# Nanobody design review: DUF433 domain-containing protein

The target is a bacterial DUF433 domain-containing protein: MVNTVIHLDPAVMGGTPVFAGTRVPIATLIDYLEGGESIDDFLDGFPSVRREQVIGFLEEVKERTLAAA

The starting nanobody, numbered sequentially along its chain: QVQLQESGGGLVQAGGSLRLSCTTSGFTSITDAHSWFRQAPGEEREFVGAILRVGHFIDYADSVKGRFTISRDNAKNTFYLQMNSLKTEDTAVYYCAKAKRFRSDYPNEDYNYWGQGTQVTVSS

Here is the predicted structure of the unmutated complex.
Amino acid sequence: MVNTVIHLDPAVMGGTPVFAGTRVPIATLIDYLEGGESIDDFLDGFPSVRREQVIGFLEEVKERTLAAA
Amino acid sequence: QVQLQESGGGLVQAGGSLRLSCTTSGFTSITDAHSWFRQAPGEEREFVGAILRVGHFIDYADSVKGRFTISRDNAKNTFYLQMNSLKTEDTAVYYCAKAKRFRSDYPNEDYNYWGQGTQVTVSS
């Protein structure tokens, strides 16, 4: 599924899911959070990513999880 | 304390390959990143590529995409730069470097830890 915050394209990072308009993997956000870094720390390290993209991704995960219940 | 030590440089003919190594110590964050830079005589240091120590981020300068590959062996605290299809313009001293705070736009002024450098010379 392609949406406004996630882009899956074989020509971009070999099809790895990235934040739309960037080369930053979605997984990198998760890596930072698992390592104890804040969303602010992630955005500072990856300035091409906008806060609304991070929040939008997290809201989508929340909605999908709740829908699966 | 952060320490970085490069090895593997040398003389190679155009079209050839070399593999550089960077042995590291003092890296403690699971999100630490390591960067490769290079500097030709009379020029400023140029970003080559970067990889997170742990995780999923890796990036390359446009001039080396498709020819150079960065990898890591965390068990050995070692980062590698595999350079294929070498060109004479790749001739430079190659440095392993770490910023105090990683940023994916690689501002030169943020890099406070550097190895000694290893010379790569590509002959025609």

All structures and binding effects described here are computed predictions, not measurements.

## The CDR loops across the target surface

The first design changes histidine 56 to serine in the binder's CDR2 and is predicted to bind about as well as the start. His56 rests against target Ala27 and hydrogen bonds to target Asp31 through both side chain and backbone. The variant cannot be placed reliably, so what serine does instead is unclear. The starting sequence remains the working design.

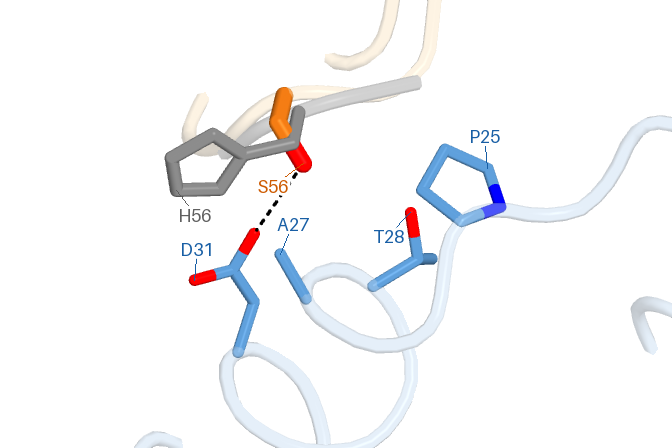
Histidine 56 to serine near target Ala27, Thr28 and Asp31, with the old side chain in gray, the new one in orange and target residues in blue. These views use one predicted model apiece and draw its polar contacts as dashes; only those that persist from model to model count as bonds in the text.

Changing aspartate 59 to glutamate in CDR2 together with serine 104 to tryptophan in CDR3 is predicted to be harmful. Binder Asp59 only grazes target Arg23, whereas Ser104 hydrogen bonds to the backbone of target Gly45 and lies against Phe46. Tryptophan may be too bulky for so close an approach, but the variant has no dependable model and neither mutation is tested alone. Both are dropped.

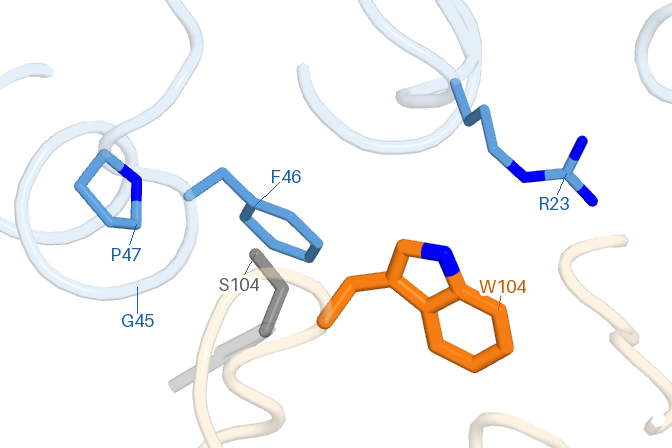
Serine 104 to tryptophan, with target Arg23, Gly45, Phe46 and Pro47.

Isoleucine 30 to valine in CDR1, paired with arginine 101 to lysine in CDR3, is predicted to be harmless. Val30 sits closer to target Asp31, Tyr32 and Gly35, while Lys101 gives up the arginine's salt bridge to target Asp44. Elsewhere, binder Phe57 gains contact with target Val24 and Pro25, and binder His56 loses its contacts. Gains and losses may cancel, and the working design stays as it is.

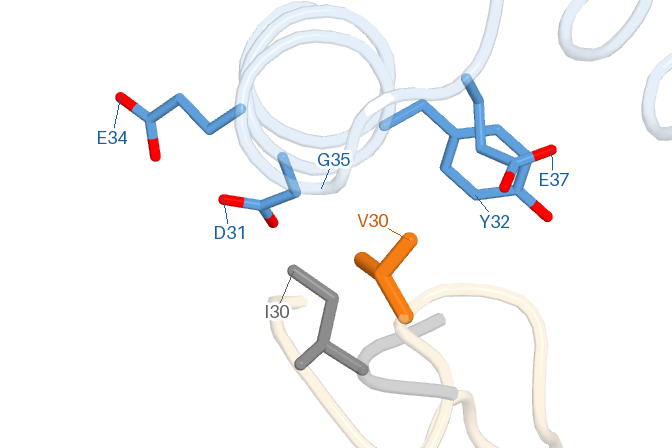
Isoleucine 30 to valine, with target Asp31, Tyr32 and Gly35.

## Around the target's acidic residues

With valine 54 to serine in CDR2, the nanobody is predicted to bind better. Valine makes no lasting contact, but serine sits against target Asp31 and hydrogen bonds to it. A small hydroxyl group is a natural partner for a carboxylate, which plausibly outweighs the loss of the backbone hydrogen bond from binder His56 to the same residue. Ser54 enters the working design.

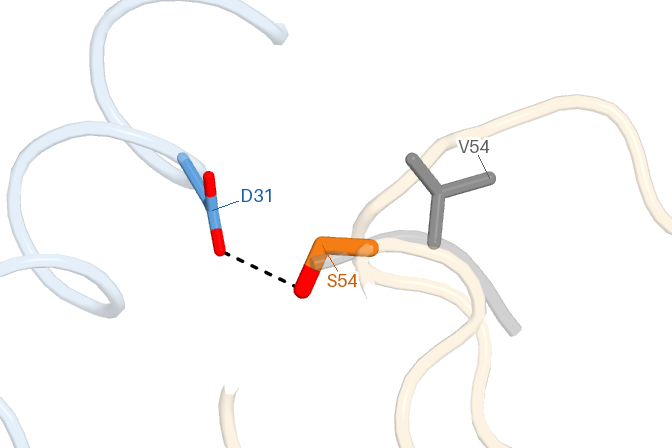
Valine 54 to serine beside target Asp31.

A design combining arginine 101 to histidine and phenylalanine 102 to glutamate in CDR3 is predicted to bind far worse. In the working design, Arg101 forms salt bridges with target Glu37 and Asp41, and binder Phe102 leans on target Phe46. The variant has no reliable placement. Removing a positive charge and an aromatic contact while adding an acid near an acidic surface could all contribute. Neither mutation is kept.

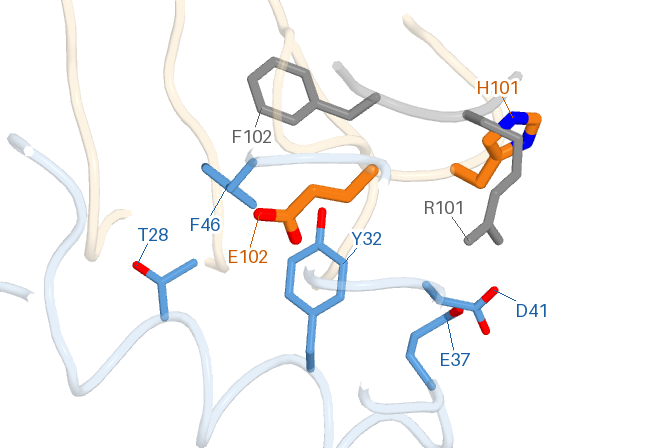
Arginine 101 to histidine and phenylalanine 102 to glutamate, laid onto the earlier design's pose, with target Tyr32, Glu37, Asp41 and Phe46.

Back in CDR2, serine 54 to arginine is predicted to be harmful. The mutation removes the hydroxyl that bonds to target Asp31, and no convincing bound arrangement emerges. Although arginine complements the aspartate's charge, its long side chain may fit poorly where serine already reaches. Ser54 stays.

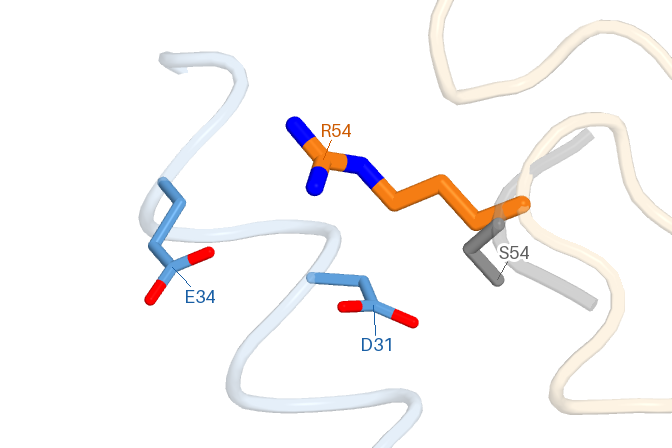
Serine 54 to arginine, with target Asp31 and Glu34.

## CDR2 at target Ala27 and Thr28

Histidine 56 to serine, now with serine 104 to alanine in CDR3, is predicted to be helpful. Ser56 keeps the contact with target Ala27 and the hydrogen bond to Asp31, and adds a hydrogen bond to Thr28. Ala104 loses the hydroxyl's bond to target Gly45 but retains the backbone bond and the contact with Phe46.

Both mutations are carried forward. Ser56 alone makes no clear difference in the starting background, so the gain could come from Ala104, from the pair, or from Ser56 in the presence of Ser54.

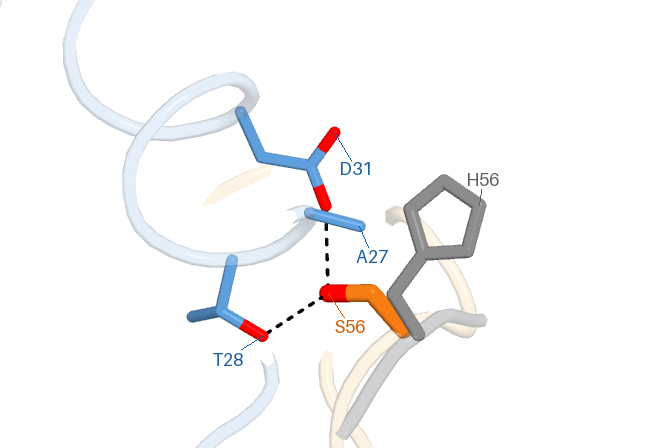
Histidine 56 to serine, with target Ala27, Thr28 and Asp31.

The next design changes threonine 31 to phenylalanine in CDR1 and serine 56 to arginine, and is predicted to bind far worse. Binder Thr31 lies against target Tyr32, and binder Ser56 bonds to target Thr28 and Asp31. Both replacements are much larger, so crowding is plausible, though there is no trustworthy model to show it at either site. The pair is discarded.

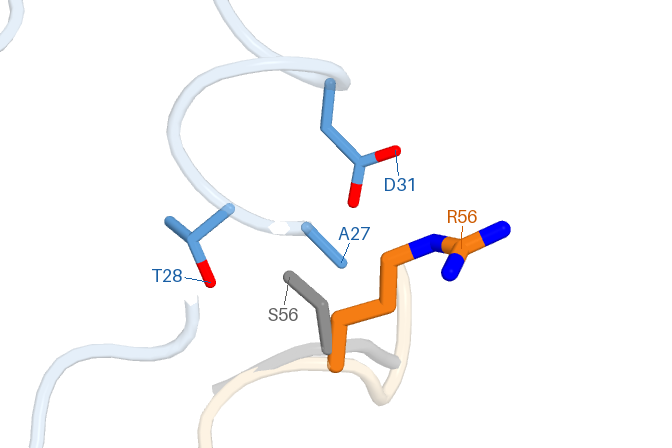
Serine 56 to arginine, with target Ala27, Thr28 and Asp31.

Serine 56 to tyrosine, on its own, is predicted to be harmful. Tyrosine still touches target Ala27, but the hydrogen bonds to Thr28 and Asp31 disappear, probably because the ring holds its hydroxyl too far from the backbone. A new contact between binder Phe57 and target Pro25 does not appear to compensate, and serine is retained.

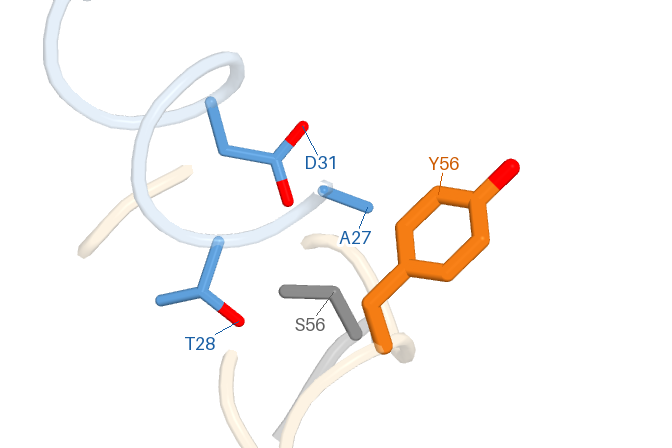
Serine 56 to tyrosine near target Ala27, Thr28 and Asp31.

Changing serine 56 to isoleucine gives a design predicted to bind worse. Isoleucine rests on target Pro25 and Ala27, and binder Asp59 gains a salt bridge to target Arg23. A hydrocarbon side chain cannot replace serine's hydrogen bonds, however, and these seem to matter more than the added contacts. The working design is unchanged.

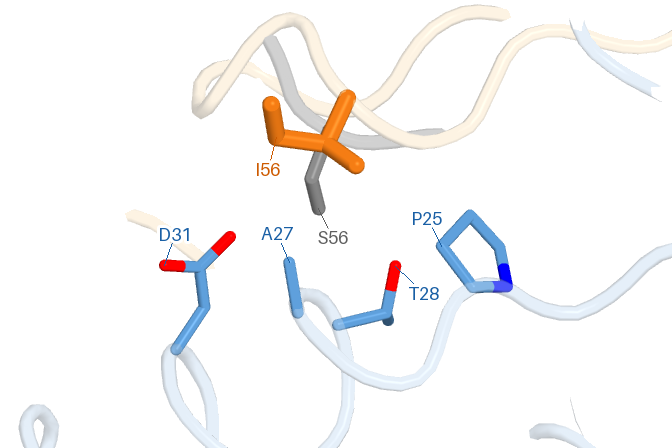
Serine 56 to isoleucine, with target Pro25, Ala27, Thr28 and Asp31.

## CDR2 at target Phe46

Phenylalanine 57 to arginine in CDR2 is predicted to be very harmful. Phe57 meets target Phe46, the ring that binder Phe102 and Ala104 also touch. The variant cannot be positioned with confidence, but a likely explanation is that a charged, flexible side chain disrupts this nonpolar cluster. Phe57 is kept.

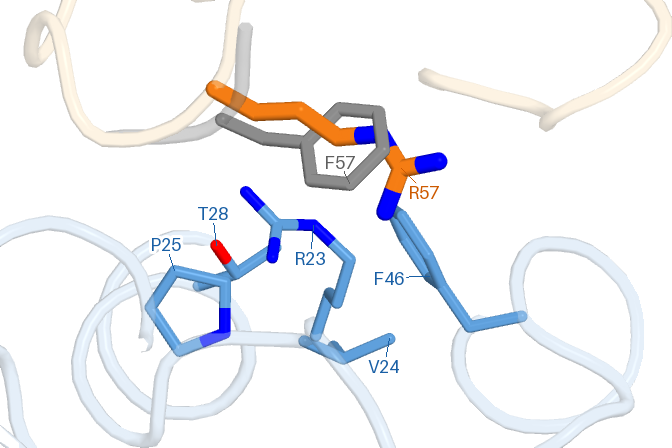
Phenylalanine 57 to arginine, with target Arg23, Pro25, Thr28 and Phe46.

With leucine 52 to asparagine, also in CDR2, the nanobody is predicted to bind far worse. Leu52 only brushes target Thr28, Tyr32 and Phe46, and the variant has no dependable model, so direct contacts hardly explain so large a loss. Leucine may support the loop or shield the target's aromatic rings from water, roles that suit a polar amide poorly. Leu52 stays.

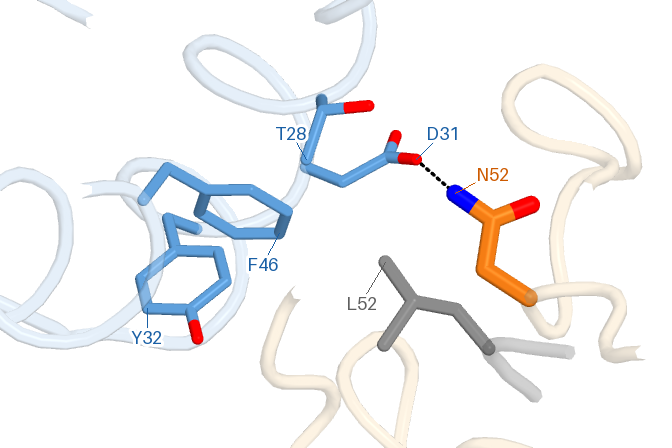
Leucine 52 to asparagine, with target Thr28, Asp31, Tyr32 and Phe46.

## CDR1 and the neighboring CDR2

Histidine 34 to leucine in the binder's CDR1 is predicted to be helpful. Neither residue makes a steady contact with the target, so the interface contacts do not explain the gain. An effect on the nanobody's own packing or loop shape is possible. Leu34 joins Ser54, Ser56 and Ala104 in the working design.

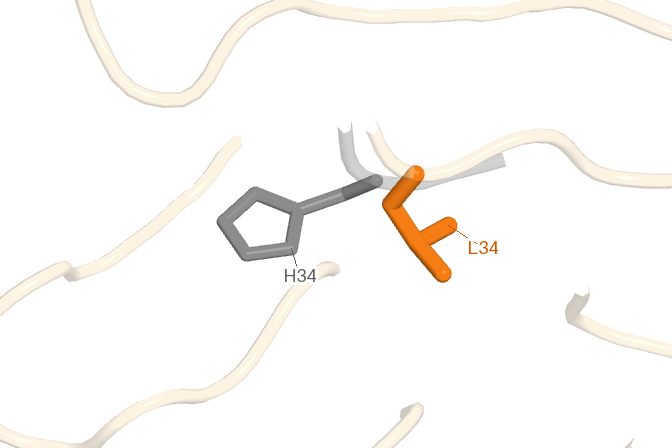
Histidine 34 to leucine, with no target residue close enough to be drawn.

The design changing serine 56 to glycine is predicted to bind far worse. Glycine offers only a backbone hydrogen bond to target Thr28, losing the Ala27 contact and the bond to Asp31. CDR3 gains a salt bridge from Arg101 to target Asp44 and a contact from Asp105 to target Pro47. The missing hydroxyl, and perhaps a more flexible CDR2, seem to outweigh those additions, and the mutation is dropped.

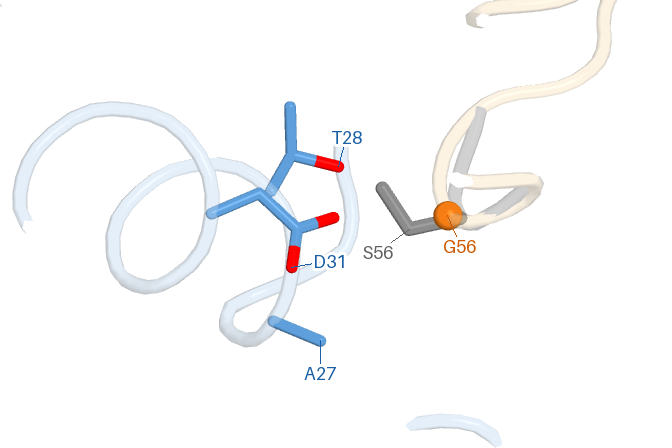
Serine 56 to glycine, with target Ala27, Thr28 and Asp31.

Leucine 52 to phenylalanine is predicted to be harmful. The ring makes fuller contact with target Thr28, Tyr32 and Phe46, while binder Thr31 and Phe57 pick up target Asp31 and Pro25, respectively. Binder Ser54, however, no longer sits snugly against target Asp31. The extra bulk may displace its neighbors, so that more contact brings a poorer fit. Leucine is retained.

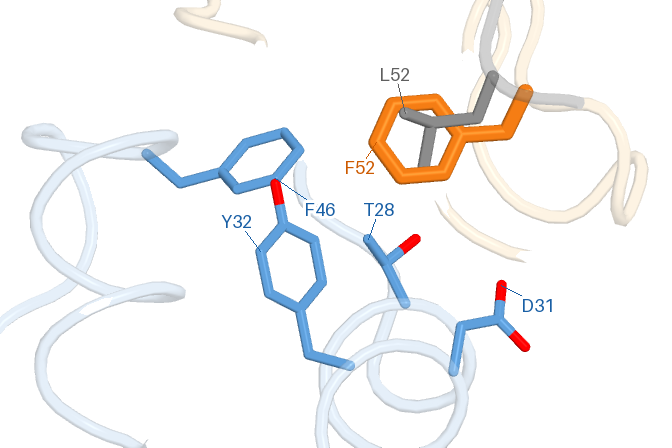
Leucine 52 to phenylalanine, with target Thr28, Asp31, Tyr32 and Phe46.

## The edges of the interface

Isoleucine 58 to valine in CDR2, with arginine 101 to aspartate in CDR3, leaves predicted binding about the same. Ile58 skims target Met13, and Val58 skims both Met13 and Arg23. Asp101 loses the arginine's salt bridge to target Asp41 and finds no stable partner. Unless the valine masks a loss, that salt bridge seems to contribute little, as is common for exposed ones. Neither mutation is adopted.

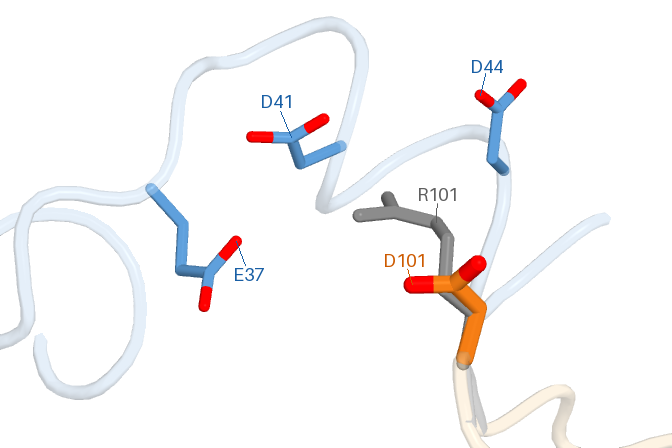
Arginine 101 to aspartate, with target Glu37, Asp41 and Asp44.

Isoleucine 30 to histidine in CDR1 is predicted to be harmless. Ile30 lies against target Asp31, whereas histidine makes no persistent contact. Binder Thr31 gains packing against that aspartate as binder Ser54 loses it, suggesting that the loops can redistribute these contacts at little cost. The working design keeps Ile30.

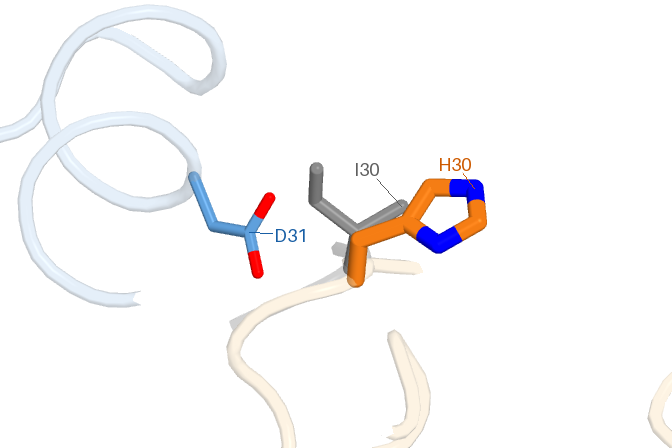
Isoleucine 30 to histidine beside target Asp31.

## The interface as a whole

The best design overall carries histidine 34 to leucine, valine 54 to serine, histidine 56 to serine and serine 104 to alanine. It is predicted to bind far better than the start, with moderate confidence in the modelled interface.

Its sequence is: QVQLQESGGGLVQAGGSLRLSCTTSGFTSITDALSWFRQAPGEEREFVGAILRSGSFIDYADSVKGRFTISRDNAKNTFYLQMNSLKTEDTAVYYCAKAKRFRADYPNEDYNYWGQGTQVTVSS

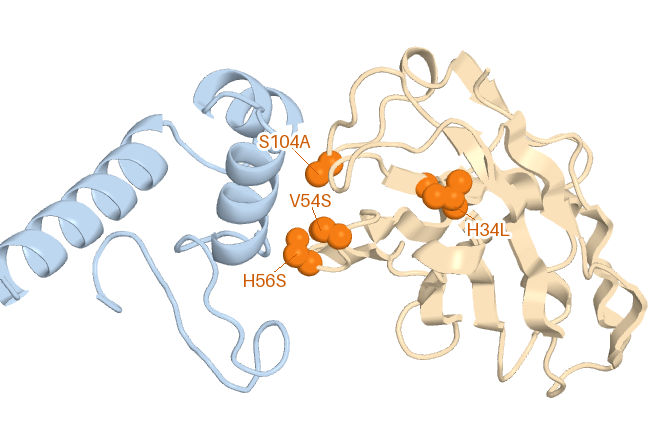
The whole final complex, with the target in pale blue, the binder in pale orange and the side chains that differ from the start as orange spheres.

Opposite target Thr28 and Asp31, the predictions favor compact hydrogen-bonding side chains, with serine at binder positions 54 and 56. Histidine, which also bonds to Asp31, is comparable at 56 in the starting background. Valine and arginine are less favorable at 54, as are tyrosine, isoleucine and especially glycine at 56.

Around target Phe46, they favor a nonpolar cluster of binder Leu52, Phe57, Phe102 and Ala104. Position 52 appears to need a medium-sized hydrophobic residue, and 104 a small one that lets its backbone meet target Gly45. Away from direct contact, leucine is preferred to histidine at binder position 34. Positions 30, 58 and 101 look tolerant, although most of that evidence comes from paired mutations.

The predictions argue against asparagine or phenylalanine at binder position 52 and against arginine at 57. Phe31, Arg56, Glu102 and Trp104 in the binder are also suspect, though each is seen only alongside another mutation. Acidic as this target surface is, no design that adds an arginine is predicted to bind better: the models favor short, well-placed hydrogen-bonding groups beside an intact nonpolar patch.